A phenylalanine on one of the target's helices was the most distinctive residue of this site, which also took in neighbouring strands and loops. The target was an SDR family NAD(P)-dependent oxidoreductase from Actinomycetes, possibly a single domain of it, and the binder was a 90-residue minibinder. All structures and outcomes here came from a structure prediction model, and real binding may differ.

Target sequence: MSRQASTWIITAASKGFGRALAEAALAAGDDVVAAVRRPESVVDLVHAYSDHFAVETFDASDSAGAPGLVRRTVDRFGHLDVVVDNAGRAIIGAAATDVTEPKRCAGWCS

Starting binder sequence: PRTVLLILPASYASVEPEVLRALVLLLRRRARPDARIVRLNSEEPPYGVGPPLTLERADVERDSRGRPRRVIFTVRDPRGRIETETVDLN

A model of the two together, with the target as the first chain:
């Protein structure tokens, strides 16, 4: 695990601003998990960035899937530093709190 | 050990590559060591995290040759309070 690189989750990262931000983070040497509806839309980034880029199939309206996404991100990269809610629902931010700081979230974040 | 949450308004869909690079630097900087996990537009108080941050604007300062030198980000918390953050590109 690397503690020098930041780890990102970016929703709606297949095109537009979210994709551009994902590419900028990867170019800066960070690790990115793209939460997208169609994983094939970012397969070129998987090939270009190898171990620094992961893709998750994720529907931004699906609150039930958010904790798993965060947990797998932390399992793979060791930490989660930035969540960019490009889909505007904020459900991944709440799941990130639950997974990364459970003692702070007990009874407060649910 | 905190996560920064940023909400991006739709008005930011088309930004320059230099602004994107500066935004990455800003968010990396805020993630360490003062990074916070925030809930945006929540009716419940955020616990263990700072206020949610919305990116309001980015202003590019350019040199005499038109090259970007600095980006000034304006962010808003959910109470409407405004912060500015500066990232040098030199």
């Amino acid at each position: 695990m690397s503690r020098q690189a930041s780890t990102w989750i970016i929703t709606a990262a297949s095109k537009g601003f979210g994709r551009a931000l994902a590419e900028a983070a990867l170019a800066a040497g960070d690790d990115v998990v793209a939460a997208v509806r169609r994983p094939e839309s970012v397969v070129d980034l998987v090939h270009a960035y190898s171990d620094h880029f992961a893709v998750e199939t994720f529907d931004a309206s699906d609150s039930a899937g958010a904790p798993g996404l965060v947990r797998r991100t932390v399992d793979r990269f060791g930490h989660l530093d930035v969540v960019v809610d490009n889909a505007g629902r904020a459900i991944i931010g709440a799941a990130a709190t639950d997974v990364t700081e459970p003692k702070r979230c007990a009874g407060w974040c649910s | 050990p905190r996560t920064v949450l940023l909400i991006l308004p739709a008005s930011y869909a088309s930004v320059e590559p230099e602004v994107l690079r500066a935004l990455v630097l800003l968010l990396r900087r805020r993630a360490r060591p003062d990074a916070r996990i925030v809930r945006l537009n929540s009716e419940e108080p955020p616990y263990g995290v700072g206020p949610p941050l919305t990116l309001e604007r980015a202003d590019v300062e350019r040199d005499s040759r038109g090259r970007p030198r600095r980006v000034i980000f304006t962010v808003r918390d959910p109470r409407g309070r405004i912060e500015t953050e500066t990232v040098d590109l030199n």

Initially, the binder's first strand paired with the target backbone along D81 to D85, while its first helix lay against target W8, F17 and the helical face from A20 to A25. Each variant was built on and compared with the template, meaning the best design up to that point.

## Variant 1: A31R

Binder A31, in the first helix, rested against target D81. With A31R, the model judged the design less likely to bind. The pose shifted and the arginine only grazed target R3, although binder R28 gained contact with target A28. A long, positive side chain may have fitted this spot poorly, despite the nearby aspartate.

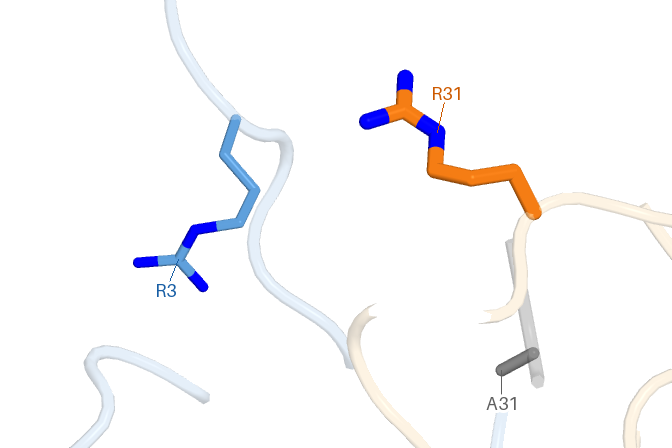
A31R near target R3, with the old binder overlaid on the new pose, the old side chain gray, the new one orange and target residues blue. The close-ups each come from a single predicted structure, whose polar contacts are dashed; the discussion ignores those that don't recur across predictions.

## Variant 2: V4I/L27E

Binder V4 formed backbone hydrogen bonds with target D81 and V83, and helical L27 lay against target W8 and V82. V4I/L27E lowered the modelled likelihood of binding, and no reliable pose emerged. Placing a carboxylate against hydrophobic side chains was the more plausible cause, but neither substitution was tested alone.

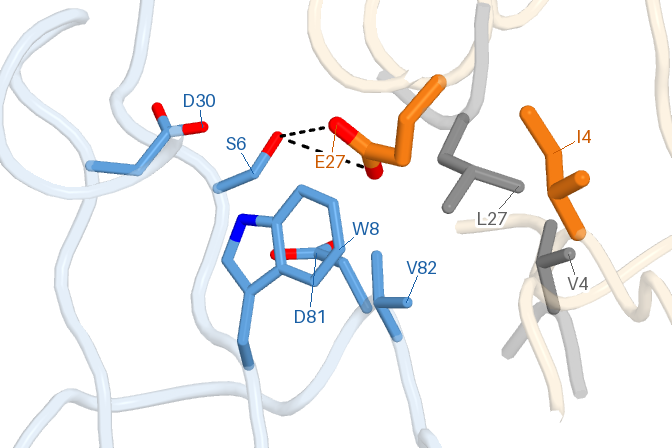
V4I/L27E with target S6, W8, D30, D81 and V82.

## Variant 3: R39K

Binder R39, in the second helix, touched target A94. R39K left the design about as likely to bind, by the model. The pose moved and the lysine found no consistent partner, suggesting that the original contact contributed little.

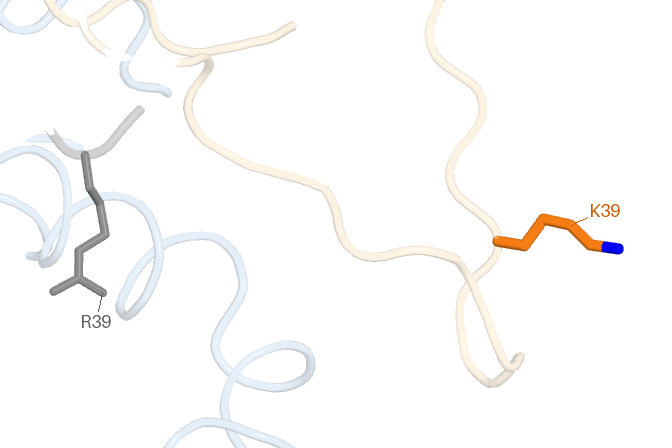
R39K, with the old binder overlaid on the new pose and no target residue close enough to show.

## Variant 4: T3Q/A31V/R39E

Binder loop residue T3 contacted target L80, D81 and V82 and hydrogen-bonded to the L80 backbone. Binder A31 and R39 touched target D81 and A94, respectively. T3Q/A31V/R39E made no appreciable difference to the predicted chance of binding, and the template stood.

Binder Q3 only brushed the target, V31 kept the D81 contact and E39 had no stable partner. The strand pairing slipped, with binder L5 replacing V4 as the backbone partner of target D81. The new contacts may have offset those lost.

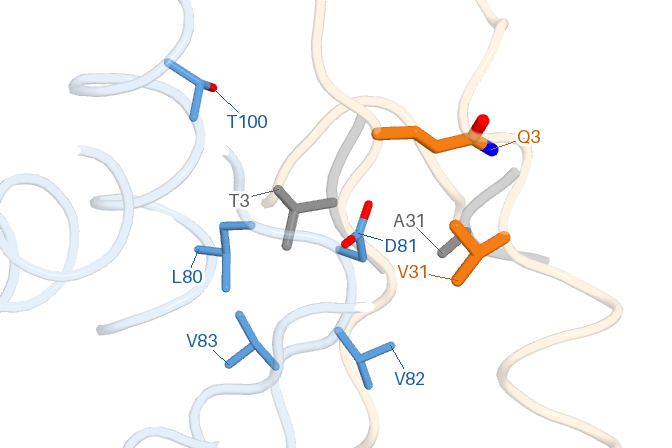
T3Q and A31V with target L80 to V83 and T100.

## Variant 5: Y47N/P78A

Y47N/P78A altered binder loops: Y47 had grazed target R104, and P78 had no persistent target contact. By the model, this variant was more likely to bind, and it became the template. The pose shifted, but neither new residue held a contact with the target, so the contacts at these positions did not explain the gain.

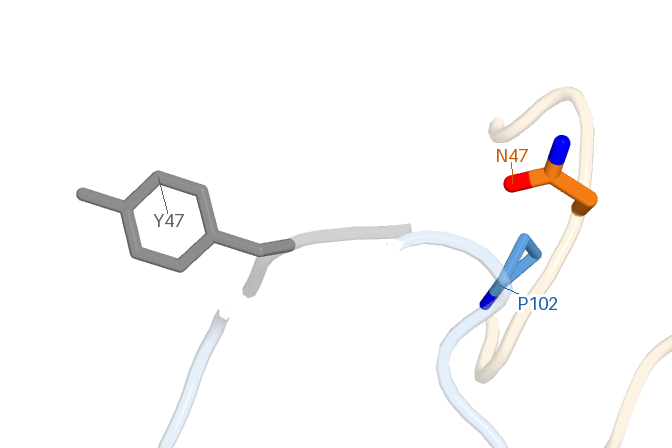
Y47N near target P102, with the old binder overlaid on the new pose.

## Variant 6: Y12F

Binder Y12, in the loop after the first strand, lay against target F17. The modelled likelihood of binding was essentially unchanged by Y12F, which was not retained. Phenylalanine kept the same contact, implying that the tyrosine hydroxyl was dispensable.

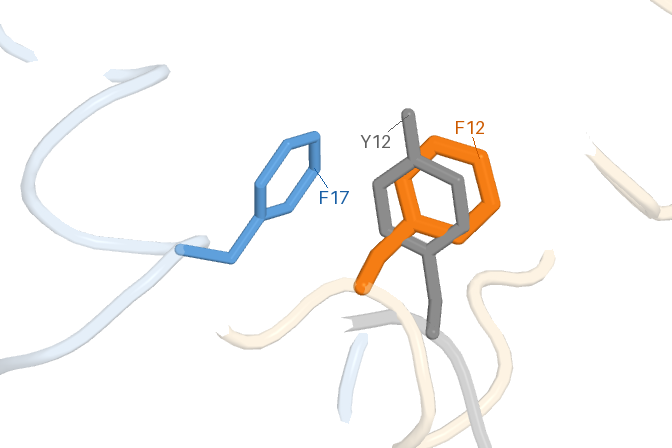
Y12F beside target F17.

## Variant 7: L8F/L55M

In the template, binder L8 nestled against target F17, V84 and N86 and made a backbone hydrogen bond with D85. Binder L55, in the second strand, had no regular target partner. The L8F/L55M variant was predicted to be less likely to bind.

Neither new residue engaged the target steadily, and in the altered pose binder T3 lost target L80 and D81. A rigid ring may have been too bulky for the leucine's niche, although L55M could also have contributed.

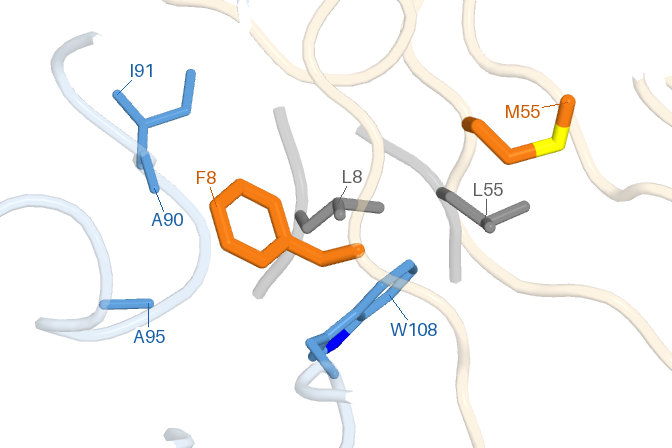
L8F/L55M with target A90, I91, A95 and W108, the old binder overlaid on the new pose.

## Variant 8: P33E

Binder P33 sat in the loop after the first helix, without a lasting target contact. The model rated P33E about level with the template, which was kept. The glutamate also lacked a partner, and a new hydrogen bond from binder R32 to the target Q4 backbone brought no evident benefit.

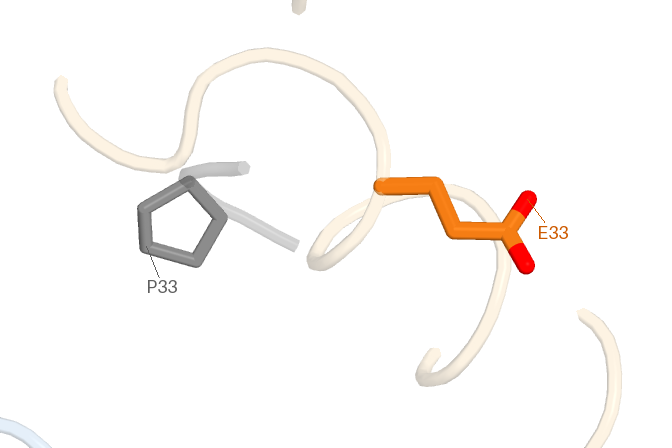
P33E, with the old binder overlaid on the new pose and no target residue within drawing range.

## Variant 9: L25F/L55I

L25F/L55I replaced binder leucines in the first helix and second strand, neither of which consistently touched the target. Binding became less likely, according to the model. The replacements made no steady contacts either, but the pose moved and binder L8 lost its backbone bond to target D85 and its contact with N86. Altered packing within the binder may have disturbed the interface indirectly.

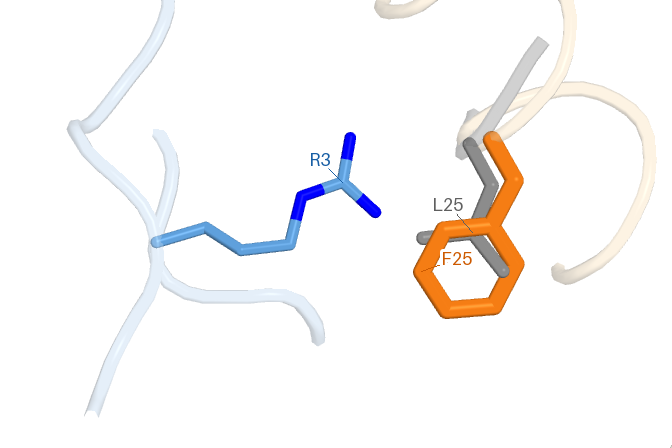
L25F near target R3, with the old binder overlaid on the new pose.

## Variant 10: Y12F/V24T/L27N

Binder Y12 touched target F17, V24 lay against target W8, A24 and A25, and L27 met target W8 and V82. Y12F/V24T/L27N was far less likely to bind, by the model, and could not be placed with confidence. Because Y12F alone had been neutral, suspicion fell on the helix substitutions. Both put polar groups against the hydrophobic patch around target W8, where they would probably shed water without finding hydrogen-bond partners.

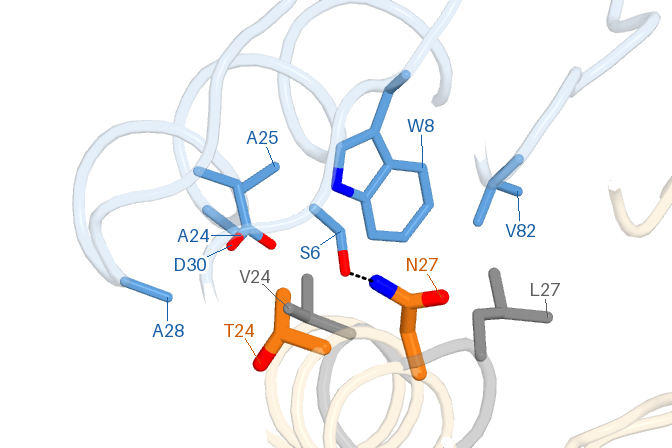
V24T and L27N with target residues including W8, A24, A25 and V82.

## Variant 11: L5Y

Binder L5, on the pairing strand, contacted target V83 and G93. L5Y reduced the computed likelihood of binding. In a shifted pose, the tyrosine touched target V83, D85 and A90 and hydrogen-bonded to D85 and the A90 backbone, but no longer met G93. Accommodating the large ring may have cost more than the added hydrogen bonds returned.

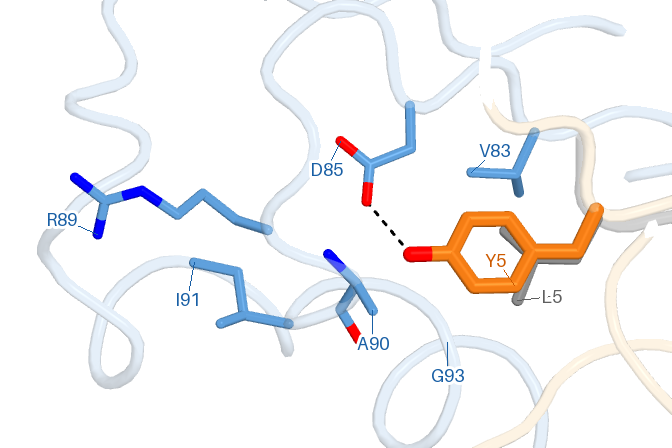
L5Y with target residues including V83, D85, A90 and G93.

## Variant 12: L20P/R28K

Binder L20, in the first helix, touched target F17, A20 and L21. Binder R28 formed a salt bridge with target D30 while lying near the similarly charged target R3. L20P/R28K was neither more nor less likely to bind in the model's assessment, and was set aside.

The proline preserved the leucine's contacts, and binder V19 reached target F17. The lysine kept the salt bridge and touched target S6. Either both substitutions were roughly neutral here, or their effects cancelled.

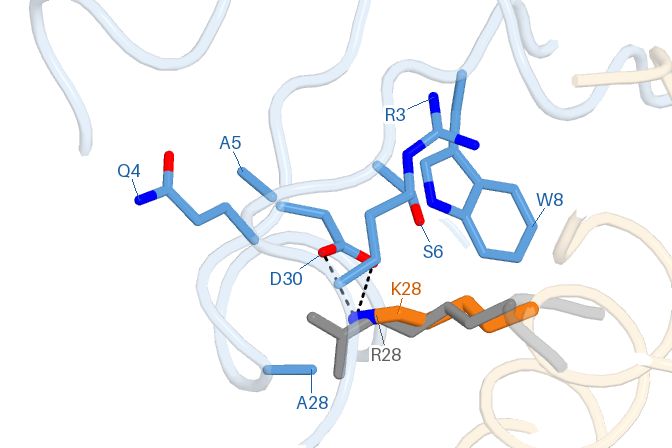
R28K with target residues including R3, S6 and D30.

## Variant 13: L8P/A13E/L23I

Binder L8 touched target F17, V84 and N86 and bonded to the D85 backbone. Binder loop residue A13 had no stable contact, and helical L23 met target F17 and L21. The model found L8P/A13E/L23I less likely to bind.

Binder I23 retained its partners and E13 acquired none. P8 lost target V84 and the D85 bond, while binder T3 slid from target L80 and D81 to V83. Proline lacks a backbone amide hydrogen and suits strands poorly, making L8P the likeliest, though unisolated, cause.

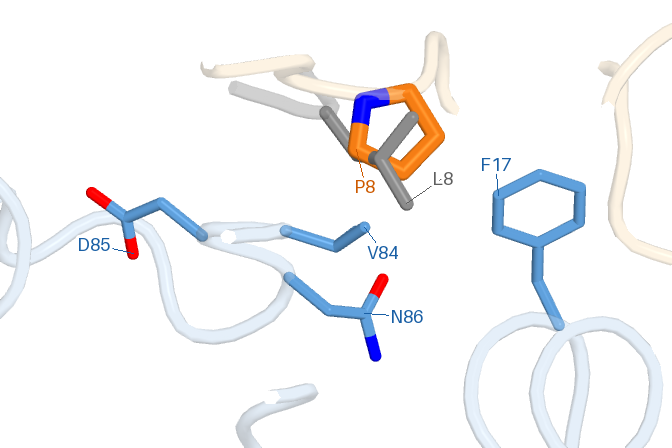
L8P with target F17, V84, D85 and N86.

## Variant 14: L6R/A31G/G48H

Binder L6 paired with the backbone of target V83 and D85 and leaned on V84. Binder A31 touched target D81, while loop residue G48 had no regular partner. With L6R/A31G/G48H, the predicted chance of binding fell.

None of the new residues held a target contact. The binder repositioned, losing the bond from its V4 to target D81 and bringing its I7 to target F17 and its L40 to target V84 and D85. A charge facing the hydrophobic V84 may have broken the pairing, although glycine could also have loosened the helix.

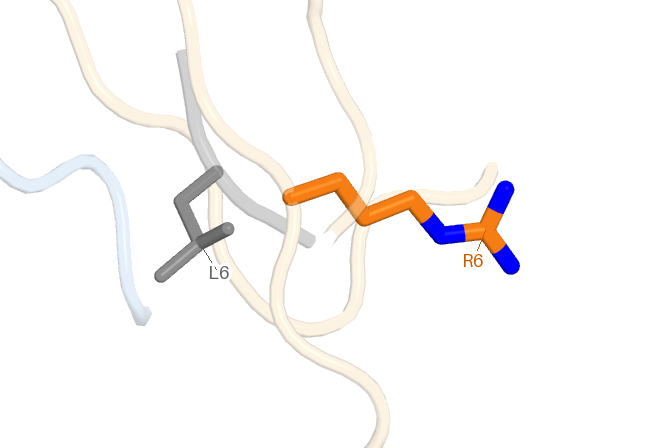
L6R, with the old binder overlaid on the new pose and no target residue near enough to draw.

## Variant 15: T3V/L5H/Y12F

Binder T3 contacted target L80 to V82 and hydrogen-bonded to the L80 backbone, L5 touched target V83 and G93, and Y12 met target F17. T3V/L5H/Y12F made the design more likely to bind, by the model, and was adopted as the template.

Binder V3 kept the packing without the hydrogen bond, and F12 stayed on target F17. H5 hydrogen-bonded to target D85 and touched A90 and G93. The strand pairing also extended, with binder L8 bonding to the target G88 backbone and I7 resting on G88. Histidine, being smaller than tyrosine, may have reached D85 without displacing the strand, but its share of the gain was not isolated.

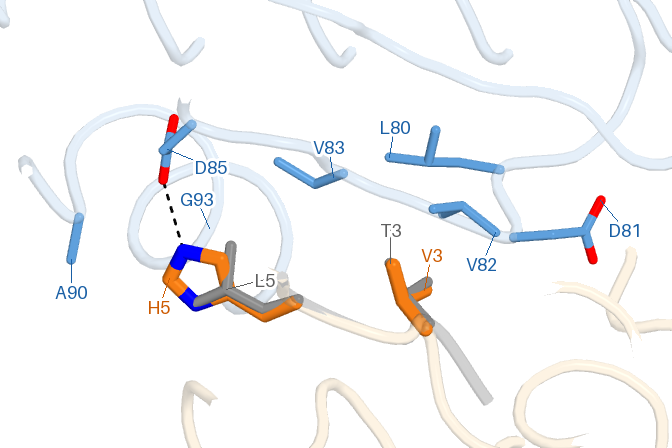
T3V and L5H with target residues including L80, V82, D85, A90 and G93.

## Variant 16: L20P

Binder L20 lay against target F17, A20 and L21. L20P raised the modelled likelihood of binding and was carried forward. The proline kept those partners, while binder S14 and V19 gained contact with target F17 and binder V15 lost it.

Proline is often tolerated near the start of a helix, and here it may have reshaped the fit around F17. The earlier neutral result with L20P/R28K suggested that the benefit depended on the rest of the sequence.

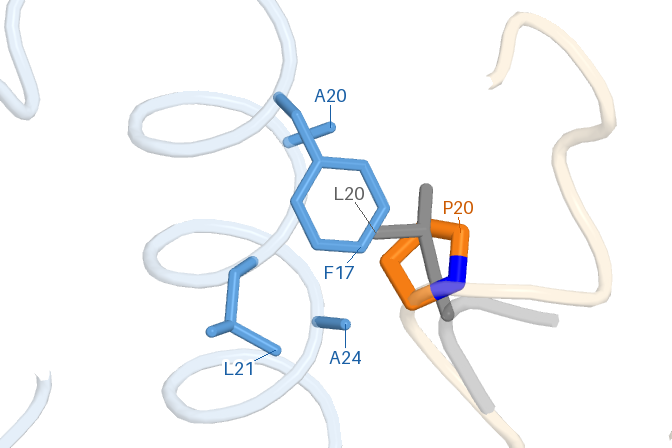
L20P with target F17, A20, L21 and A24.

## The resulting design

The best design carried T3V/L5H/Y12F/L20P/Y47N/P78A. By the model, it was far more likely to bind than the starting design, and its interface was predicted with confidence.

Final binder sequence: PRVVHLILPASFASVEPEVPRALVLLLRRRARPDARIVRLNSEEPPNGVGPPLTLERADVERDSRGRPRRVIFTVRDARGRIETETVDLN

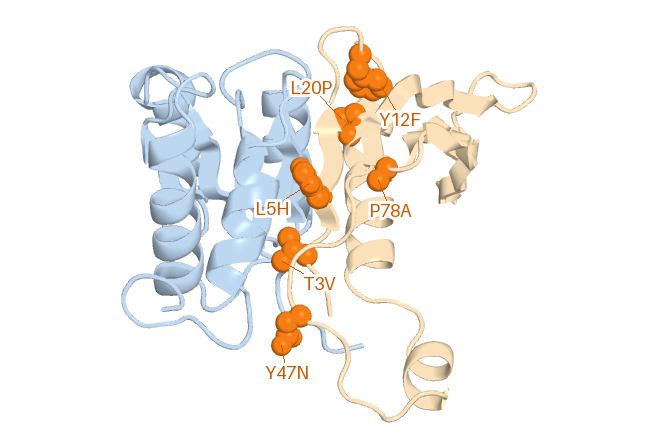
The whole final complex, with the target pale blue, the binder pale orange and side chains differing from the start as orange spheres.

The predictions favored a binder strand paired with the target backbone from D81 to G88, with leucines at binder positions 6 and 8 against target V84. The best design placed valine at position 3 beside target L80 and V82, and histidine at position 5 to meet target D85. Around target F17, it gathered binder L8, F12, V19, P20 and L23. Nonpolar residues at binder positions 24 and 27 covered target W8, and either arginine or lysine at position 28 could pair with target D30.

The predictions disfavored tyrosine at binder position 5 and arginine at 31. Judging from combined substitutions only, they also argued against arginine at 6, phenylalanine or proline at 8, and polar or charged side chains facing target W8.